# Reshaping an antibody Fv against Msed_0897

The target was the UPF0248 protein Msed_0897 from Metallosphaera sedula: MTIKDELNRILWTRRDLENYSVLIVDRFKGLVEIPFPRIERVDNTYIYLDDDTVIPIHRVMEIRMKGQVIWSRTANRR

The starting Fv was: VH: EVQLVQSGAEVKKPGASVKVSCKASGYTRRQSFIHWVRQAPGQGLEWIGGILDDSDETKYRQKFQGRVTMTADTSTSTVYMELSSLRSEDTAVYYCARMERIIKGGTVKFSVDVWGQGTLVTVSS VL: DVQVTQSPSSLSASVGDRVTITCRSSQSLLQSGIYSSLSWYLHKPGKAPQLLIYETSNRASGVPDRFSGSGSGTDFTLTISSLQPEDFATYYCMQEDGNLITFGQGTKVEIK

The two are predicted to dock like this:
């Protein structure tokens, strides 16, 4: 299951999005956690936030639910 | 405010395919799921499937799996539904409808309130 | 797959009557945080379906307050408190989740 598929599964099957976040790599800040309610759109290449920020989808390292890792880039290399 | 405009009526022979378009106009910040619903004469509403409006993610009712293909063209804000191997029982009015995510007070609600005008597809010998 | 059963199939009523239509889902919608909802539509020949009620009890914009929805779990009700001439139509309930949409069979409301 791709990261895009997992993001869209959560966005379109869960109503409790405030419990979900993505952990991304930022060149200057290191790891940054972004809550799911900020996500407006997801395509094959980008995540689009509510402040017009655009994040390359490959920068997502983890998806968390209530602080627990439910998807990880390294754990999903099987 | 979003409006959905569908392509015009089609007349097809059995065994042919039909491709119906659904173009969104108006401003939308959030991604939408576009659903396709049909109504055959004397029948109720029947869901066919849906597609994310700027993605290749689709969901089809099992009955239509293998005969339906939905695609999106992000550059024109248009989604398409193609139904193949047409039969007389596929005669129906076909609707597209927009489902959006609404976030209010920190909770998510879903609404399917914007519908296209409908496209009559007639399959006859 | 979710099954959604609507009753009655049809009814006859007069202007001013209280009308009740029920919808039963084969799967419960009682789950906090998990999306699954029931909506009600009005449909007249030659027109697109019109959303009346979304998420059990929320009236859509522009829908008169004579329309109300209620229910939980598997059992849901649309009520029209005082039927008006424009309310003679076919009504559908619709269950939606992240995967599937399922319509009830419809209820035709006819003038007596």
């Amino acid at each position: 299951m791709t990261i895009k598929d997992e993001l869209n599964r959560i966005l379109w099957t869960r109503r409790d999005l405030e419990n979900y976040s993505v952990l991304i790599v930022d060149r200057f800040k290191g790891l940054v956690e972004i809550p799911f309610p900020r996500i407006e759109r997801v395509d094959n290449t980008y995540i689009y936030l509510d402040d017009d920020t655009v994040i390359p989808i490959h920068r997502v390292m983890e998806i968390r639910m209530k602080g627990q890792v439910i998807w990880s880039r390294t754990a999903n290399r099987r | 405010e979003v409006q959905l405009v569908q392509s015009g009526a089609e007349v097809k022979k059995p065994g042919a395919s039909v491709k119906v378009s659904c173009k969104a106009s108006g401003y939308t910040r959030r991604q939408s799921f576009i659903h396709w619903v049909r109504q055959a004469p004397g029948q109720g509403l029947e869901w066919i499937g849906g597609i994310l409006d700027d993605s290749d993610e689709t969901k089809y009712r099992q009955k239509f799996q293998g005969r339906v293909t939905m695609t999106a063209d992000t550059s024109t804000s248009t989604v398409y539904m193609e139904l193949s191997s047409l039969r007389s029982e596929d005669t129906a009015v076909y609707y597209c409808a927009r489902m959006e995510r609404i976030i209010k007070g920190g909770t998510v609600k879903f609404s399917v309130d914007v519908w296209g005008q409908g496209t009559l597809v007639t399959v006859s010998s | 797959d979710v099954q959604v059963t609507q009753s009655p199939s049809s009814l006859s009523a007069s202007v001013g009557d209280r009308v009740t239509i029920t919808c039963r889902s084969s799967q419960s919608l009682l789950q906090s945080g998990i999306y699954s909802s029931l909506s009600w539509y009005l449909h007249k020949p030659g027109k697109a379906p019109q959303l009346l009620i979304y998420e059990t009890s929320n009236r859509a914009s522009g829908v008169p307050d004579r329309f109300s929805g209620s229910g939980s779990g598997t059992d849901f009700t649309l009520t029209i408190s005082s039927l008006q001439p424009e309310d003679f139509a076919t009504y559908y309930c619709m269950q939606e989740d992240g995967n599937l949409i399922t319509f009830g069979q419809g209820t035709k409301v006819e003038i007596k």

Numbering is sequential along each chain; binder residues carry a VH or VL label, and unlabelled residues are the target's. All structures and outcomes here were computed, not measured.

The site centred on helical Trp12, which lay against VH Phe33, VH Leu52, VH Met99, VH Arg101 and VH Phe110. On one side, CDR-H1 and CDR-H2 met the Glu40–Val42 strand and the helical residues Lys4, Asp5 and Asn8. On the other, CDR-H3 and VL met the loop around Arg15.

## Design 1: VH Q31N

VH Gln31, in CDR-H1, lay against Arg41 and hydrogen-bonded to the backbones of Glu40 and Val42. Shortening it to asparagine left predicted binding essentially unchanged, and the starting Fv remained the parent. The modelled pose was too uncertain to show what the shorter amide touched.

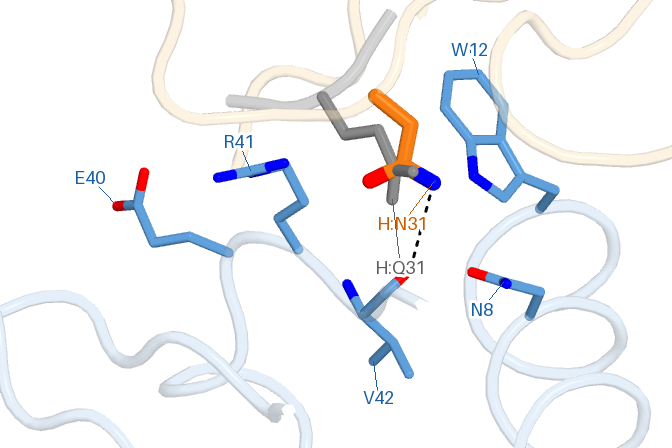
VH Q31N beside Trp12, Glu40, Arg41 and Val42, with the old side chain gray, the new one orange and target residues blue. Here and below, any dashes link polar atoms that lie close in one sampled model; the text goes by what most predictions agree on, which may be fewer bonds.

## Design 2: VH R29I/R30T/M99Q

Both CDR-H1 arginines rested on Glu40; VH Arg29 also paired with target Asp52, and VH Arg30 hydrogen-bonded to the Ile39 backbone. VH Met99, in CDR-H3, touched Trp12.

The design scored slightly above the parent and replaced it. VH Ile29 only grazed Arg41, VH Thr30 had no stable partner, and VH Gln99 stayed on Trp12. Contacts also disappeared elsewhere, including the VH Gln31 backbone bond to Glu40, so the interface offered no clear explanation for the gain.

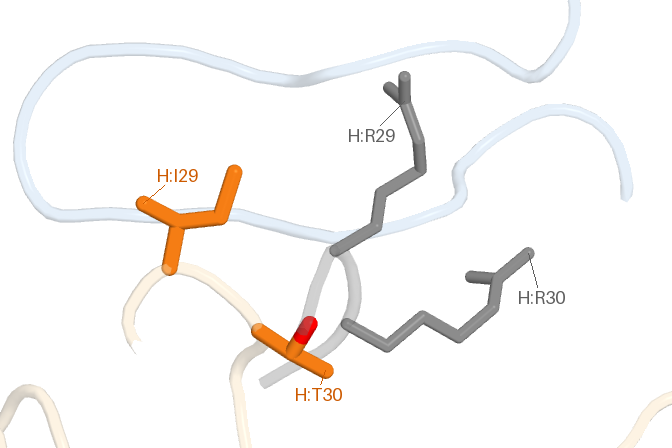
VH R29I/R30T, with the old binder superposed on the new pose and no target residue near enough to draw.

## Design 3: VH V108A

VH Val108, in CDR-H3, leaned against Leu17. With alanine there, predicted affinity increased, and the substitution was kept. VH Ala108 still touched Leu17 and added a main-chain hydrogen bond with Arg15, while VH Gly106 formed another with Glu18 and VH Ile103 regained Pro37. The smaller side chain probably let the two backbones approach closely enough to pair.

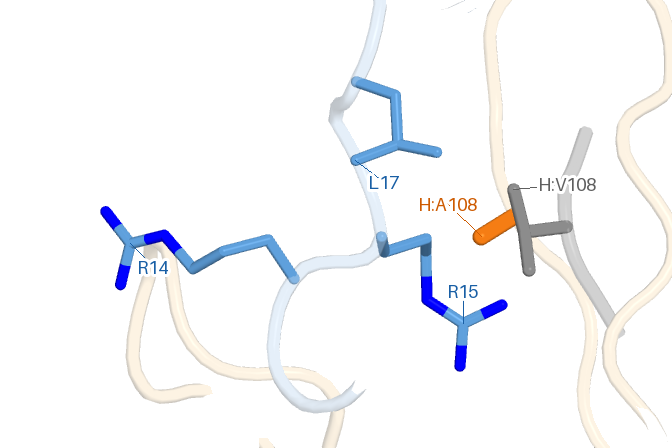
VH V108A with Arg14, Arg15 and Leu17.

## Design 4: VH E100D/A108V/K109S

Within CDR-H3, VH Glu100 brushed Trp12, VH Ala108 engaged Arg15 and Leu17, and VH Lys109 made no lasting contact. Predicted binding was reduced, so the parent stood.

VH Val108 touched Arg15 and Leu17, while the other new residues had no steady partners. Both recently gained backbone bonds vanished, as did the VL Glu55 salt bridge to Arg15. This fitted the idea that valine obstructs backbone pairing, although the other substitutions may have contributed.

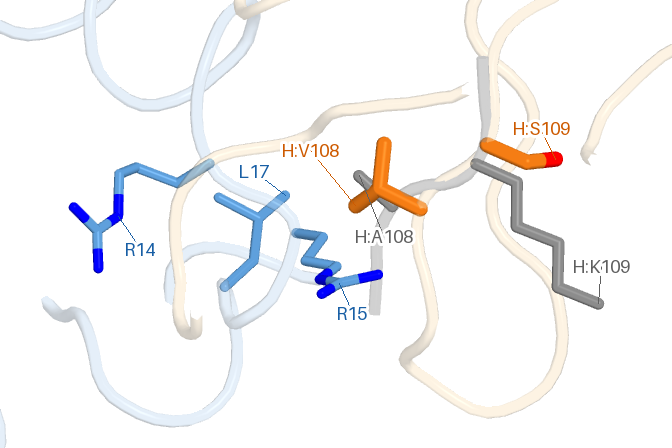
VH A108V/K109S with Arg14, Arg15 and Leu17.

## Design 5: VH T107Q and VL G98A

VH Thr107 lay against Arg15, and VL Gly98, in CDR-L3, skimmed Trp12 and Thr13. This design was predicted to bind more tightly and became the parent. VH Gln107 kept the Arg15 contact, VL Ala98 settled against Thr13, and VL Asn99 gained a hydrogen bond to the Trp12 backbone. The added methyl may have filled a small gap, but neither substitution was tested alone.

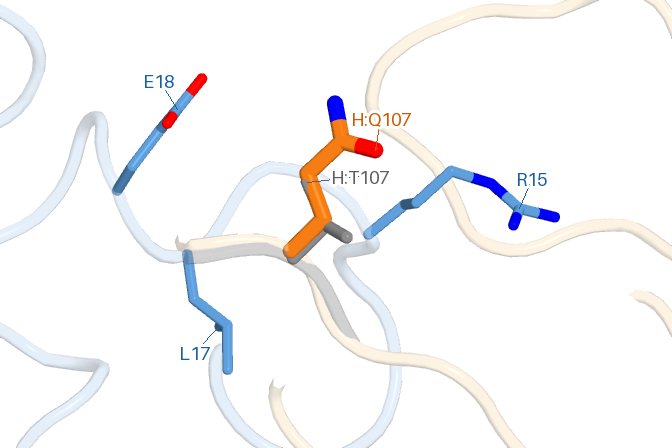
VH T107Q with Arg15, Leu17 and Glu18.

## Design 6: VH G105H

VH Gly105, in CDR-H3, made only glancing contact with Glu18. The histidine version scored slightly below the parent and was dropped. It engaged Glu18 no more closely, and VH Gln107 lost Arg15, though CDR-H2 gained contacts with Lys4 and Asp43. Glycine's backbone freedom may have suited this loop.

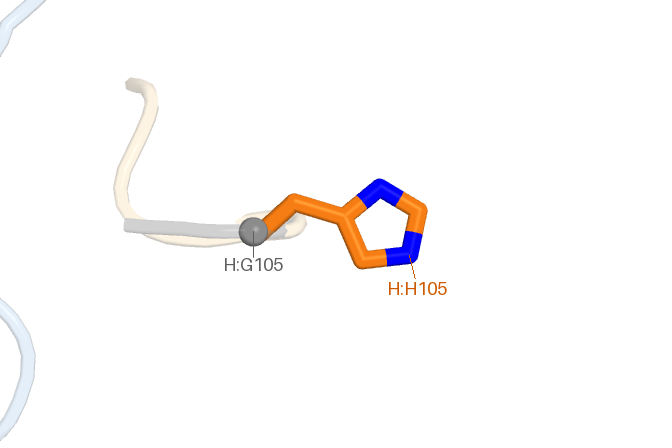
VH G105H, with no target residue near enough to draw.

## Design 7: VH Q99L

In this parent, VH Gln99 only just reached Trp12. Leucine was predicted to diminish binding, and glutamine stayed. VH Leu99 did pack against the indole, but VH Gln31 lost Trp12, VH Asp54 lost its salt bridge to Arg41, and VH Gln107 left Arg15. The branched hydrophobic side chain seemed to gain its contact at the expense of the wider fit.

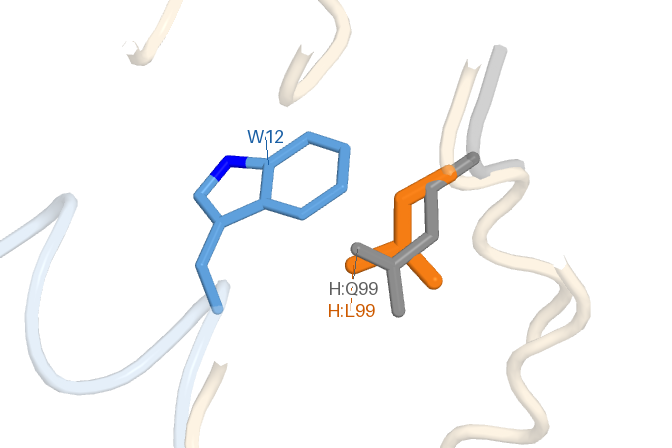
VH Q99L with Trp12.

## Design 8: VH Q31N/D54N and VL S32N

VH Gln31 touched Trp12 and Arg41 and bonded to the Val42 backbone. VH Asp54, in CDR-H2, paired with Arg41, and VL Ser32, in CDR-L1, grazed Arg14. Predicted affinity decreased, and none of the substitutions was kept.

Each asparagine found hydrogen bonds: VH Asn31 to Trp12, VH Asn54 to Lys4 and Val42, and VL Asn32 to Arg14. These perhaps failed to repay the lost salt bridge, though its share could not be isolated.

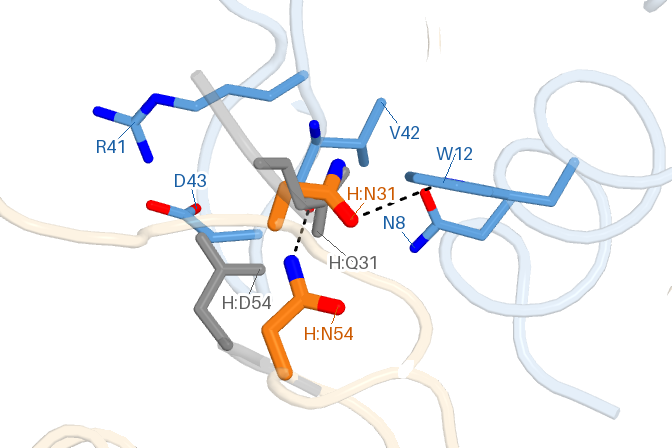
VH Q31N/D54N with Trp12, Arg41, Val42 and Asp43.

## Design 9: VH L52V

VH Leu52, in CDR-H2, sat against Asn8 and Trp12. Valine improved predicted binding and was carried forward. It retained Trp12 and gave up Asn8, with nothing gained elsewhere. The contacts alone did not explain this; a shorter side chain may have eased crowding against the helix.

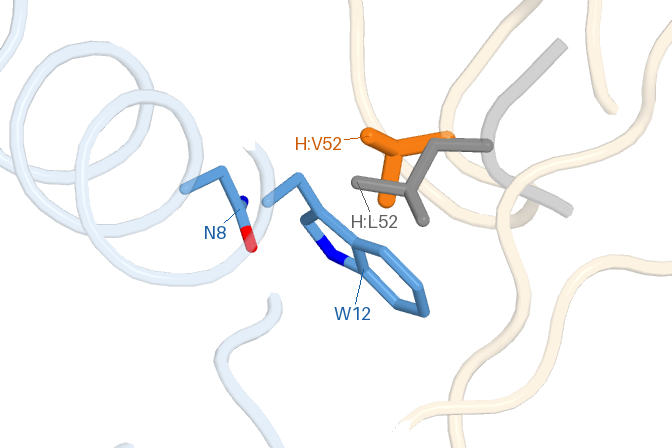
VH L52V with Asn8 and Trp12.

## Design 10: VH F33A/D54N

VH Phe33, in CDR-H1, packed against Trp12, while VH Asp54 held Arg41. The design scored far below the parent and was discarded. VH Ala33 still touched Trp12, but VH Asn54 had no stable contact, and VH Gln31 lost Trp12, Arg41 and Val42. Removing an aromatic ring and a charge together probably loosened this whole side of the interface.

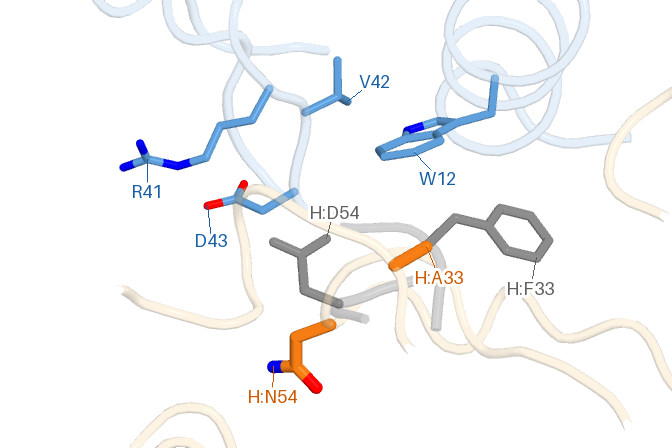
VH F33A/D54N with Trp12, Arg41, Val42 and Asp43.

## Design 11: VH Q31N/E57I

VH Gln31 spanned Trp12, Arg41 and Val42, and VH Glu57, in CDR-H2, sat near the like-charged Asp5. The pair was predicted to bind more weakly, leaving the parent in place.

VH Ile57 contacted Lys4, Asp5 and Asn8, but the VH Asp56 salt bridge to Lys4 broke. VH Asn31 kept Arg41 and bonded to the Glu40 backbone, abandoning Trp12 and Val42. These losses apparently outweighed any relief of charge repulsion.

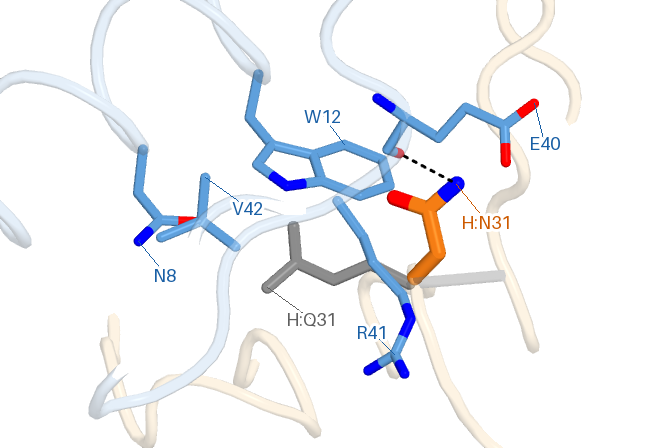
VH Q31N with Trp12, Glu40, Arg41 and Val42.

## Design 12: VH R101M

VH Arg101, in CDR-H3, lay along Leu11 and Trp12 and hydrogen-bonded to the Glu40 backbone. Predicted affinity decreased sharply with methionine, so arginine was retained. No reliable pose emerged. Methionine can mimic arginine's aliphatic stem but not its hydrogen-bonding head, which may have been an important anchor.

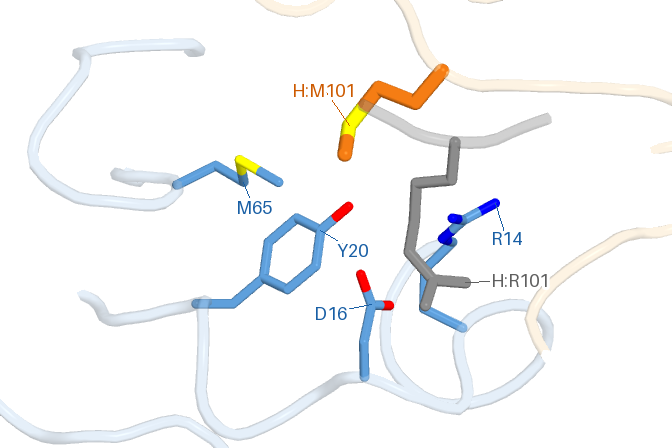
VH R101M, with the old binder superposed on the new pose, and Arg14, Asp16, Tyr20 and Met65 drawn.

## Design 13: VH Q31M

This substitution removed the amide of VH Gln31, which contacted Trp12, Arg41 and the Val42 backbone. Predicted binding was reduced, and the parent was kept. VH Met31 held only Arg41, and the Lys4 salt bridge was lost, while VH Asp54 and VH Asp56 came near the acidic Asp43 and Asp5, respectively. Similar length without the polar tip seemed insufficient.

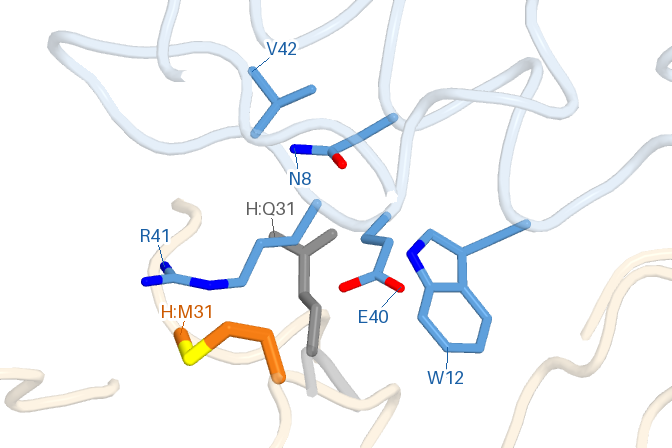
VH Q31M with Trp12, Glu40, Arg41 and Val42.

## Design 14: VH F33A/E57I/I103V

VH Phe33 rested on Trp12, VH Glu57 lay near Asp5, and VH Ile103 touched Pro37. Together the substitutions were predicted to diminish binding greatly, and they were not adopted.

VH Ala33 still reached Trp12, VH Ile57 met Asp5 and Asn8, and VH Val103 touched Leu17 and Pro37. However, VH Gln31 lost the same contacts as in design 10. The shared F33A suggested that the ring supports this glutamine, although it was never tried alone.

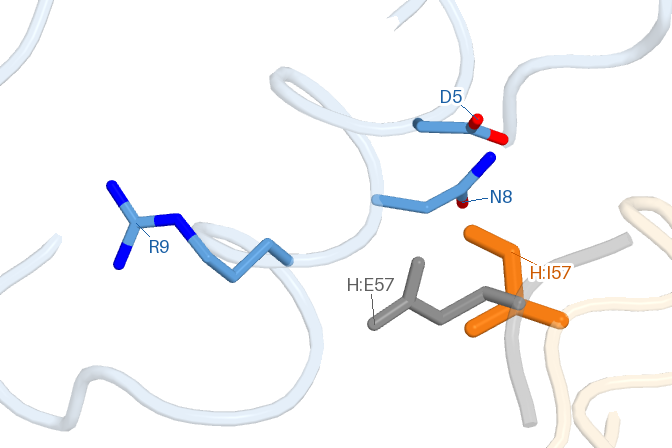
VH E57I with Asp5, Asn8 and Arg9.

## The final design and what the target wants

Design 9 was the best overall, carrying VH R29I/R30T/L52V/M99Q/T107Q/V108A and VL G98A: VH: EVQLVQSGAEVKKPGASVKVSCKASGYTITQSFIHWVRQAPGQGLEWIGGIVDDSDETKYRQKFQGRVTMTADTSTSTVYMELSSLRSEDTAVYYCARQERIIKGGQAKFSVDVWGQGTLVTVSS VL: DVQVTQSPSSLSASVGDRVTITCRSSQSLLQSGIYSSLSWYLHKPGKAPQLLIYETSNRASGVPDRFSGSGSGTDFTLTISSLQPEDFATYYCMQEDANLITFGQGTKVEIK

It scored far above the starting Fv, with a moderately confident predicted interface.

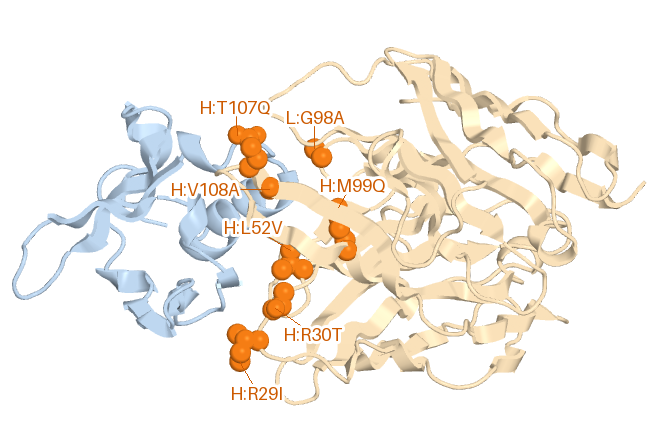
The final complex, with the target pale blue, the binder pale orange and side chains that differ from the start as orange spheres.

The predictions favored surrounding Trp12 with aromatic VH Phe33 and VH Phe110 (the latter never varied), compact VH Val52, and long polar side chains at VH Gln31 and VH Arg101 that also hydrogen-bonded to the Glu40–Val42 backbone. Acidic VH Asp54, VH Asp56 and VL Glu55 complemented Arg41, Lys4 and Arg15, respectively.

Along Arg15–Glu18, they favored small CDR-H3 residues, especially VH Ala108, that allowed backbone pairing. VH Gln107 and VL Ala98 helped as a pair, with the glutamine finally reaching Arg15 and Glu18 and the alanine resting on Thr13.

They argued against methionine at VH 31 or 101, leucine at VH 99, extra bulk at VH 52, 105 or 108, and combinations that removed the VH Phe33 ring or the VH Asp54 charge. Added hydrophobic contact did not improve predicted binding when the surrounding hydrogen bonds and salt bridges gave way.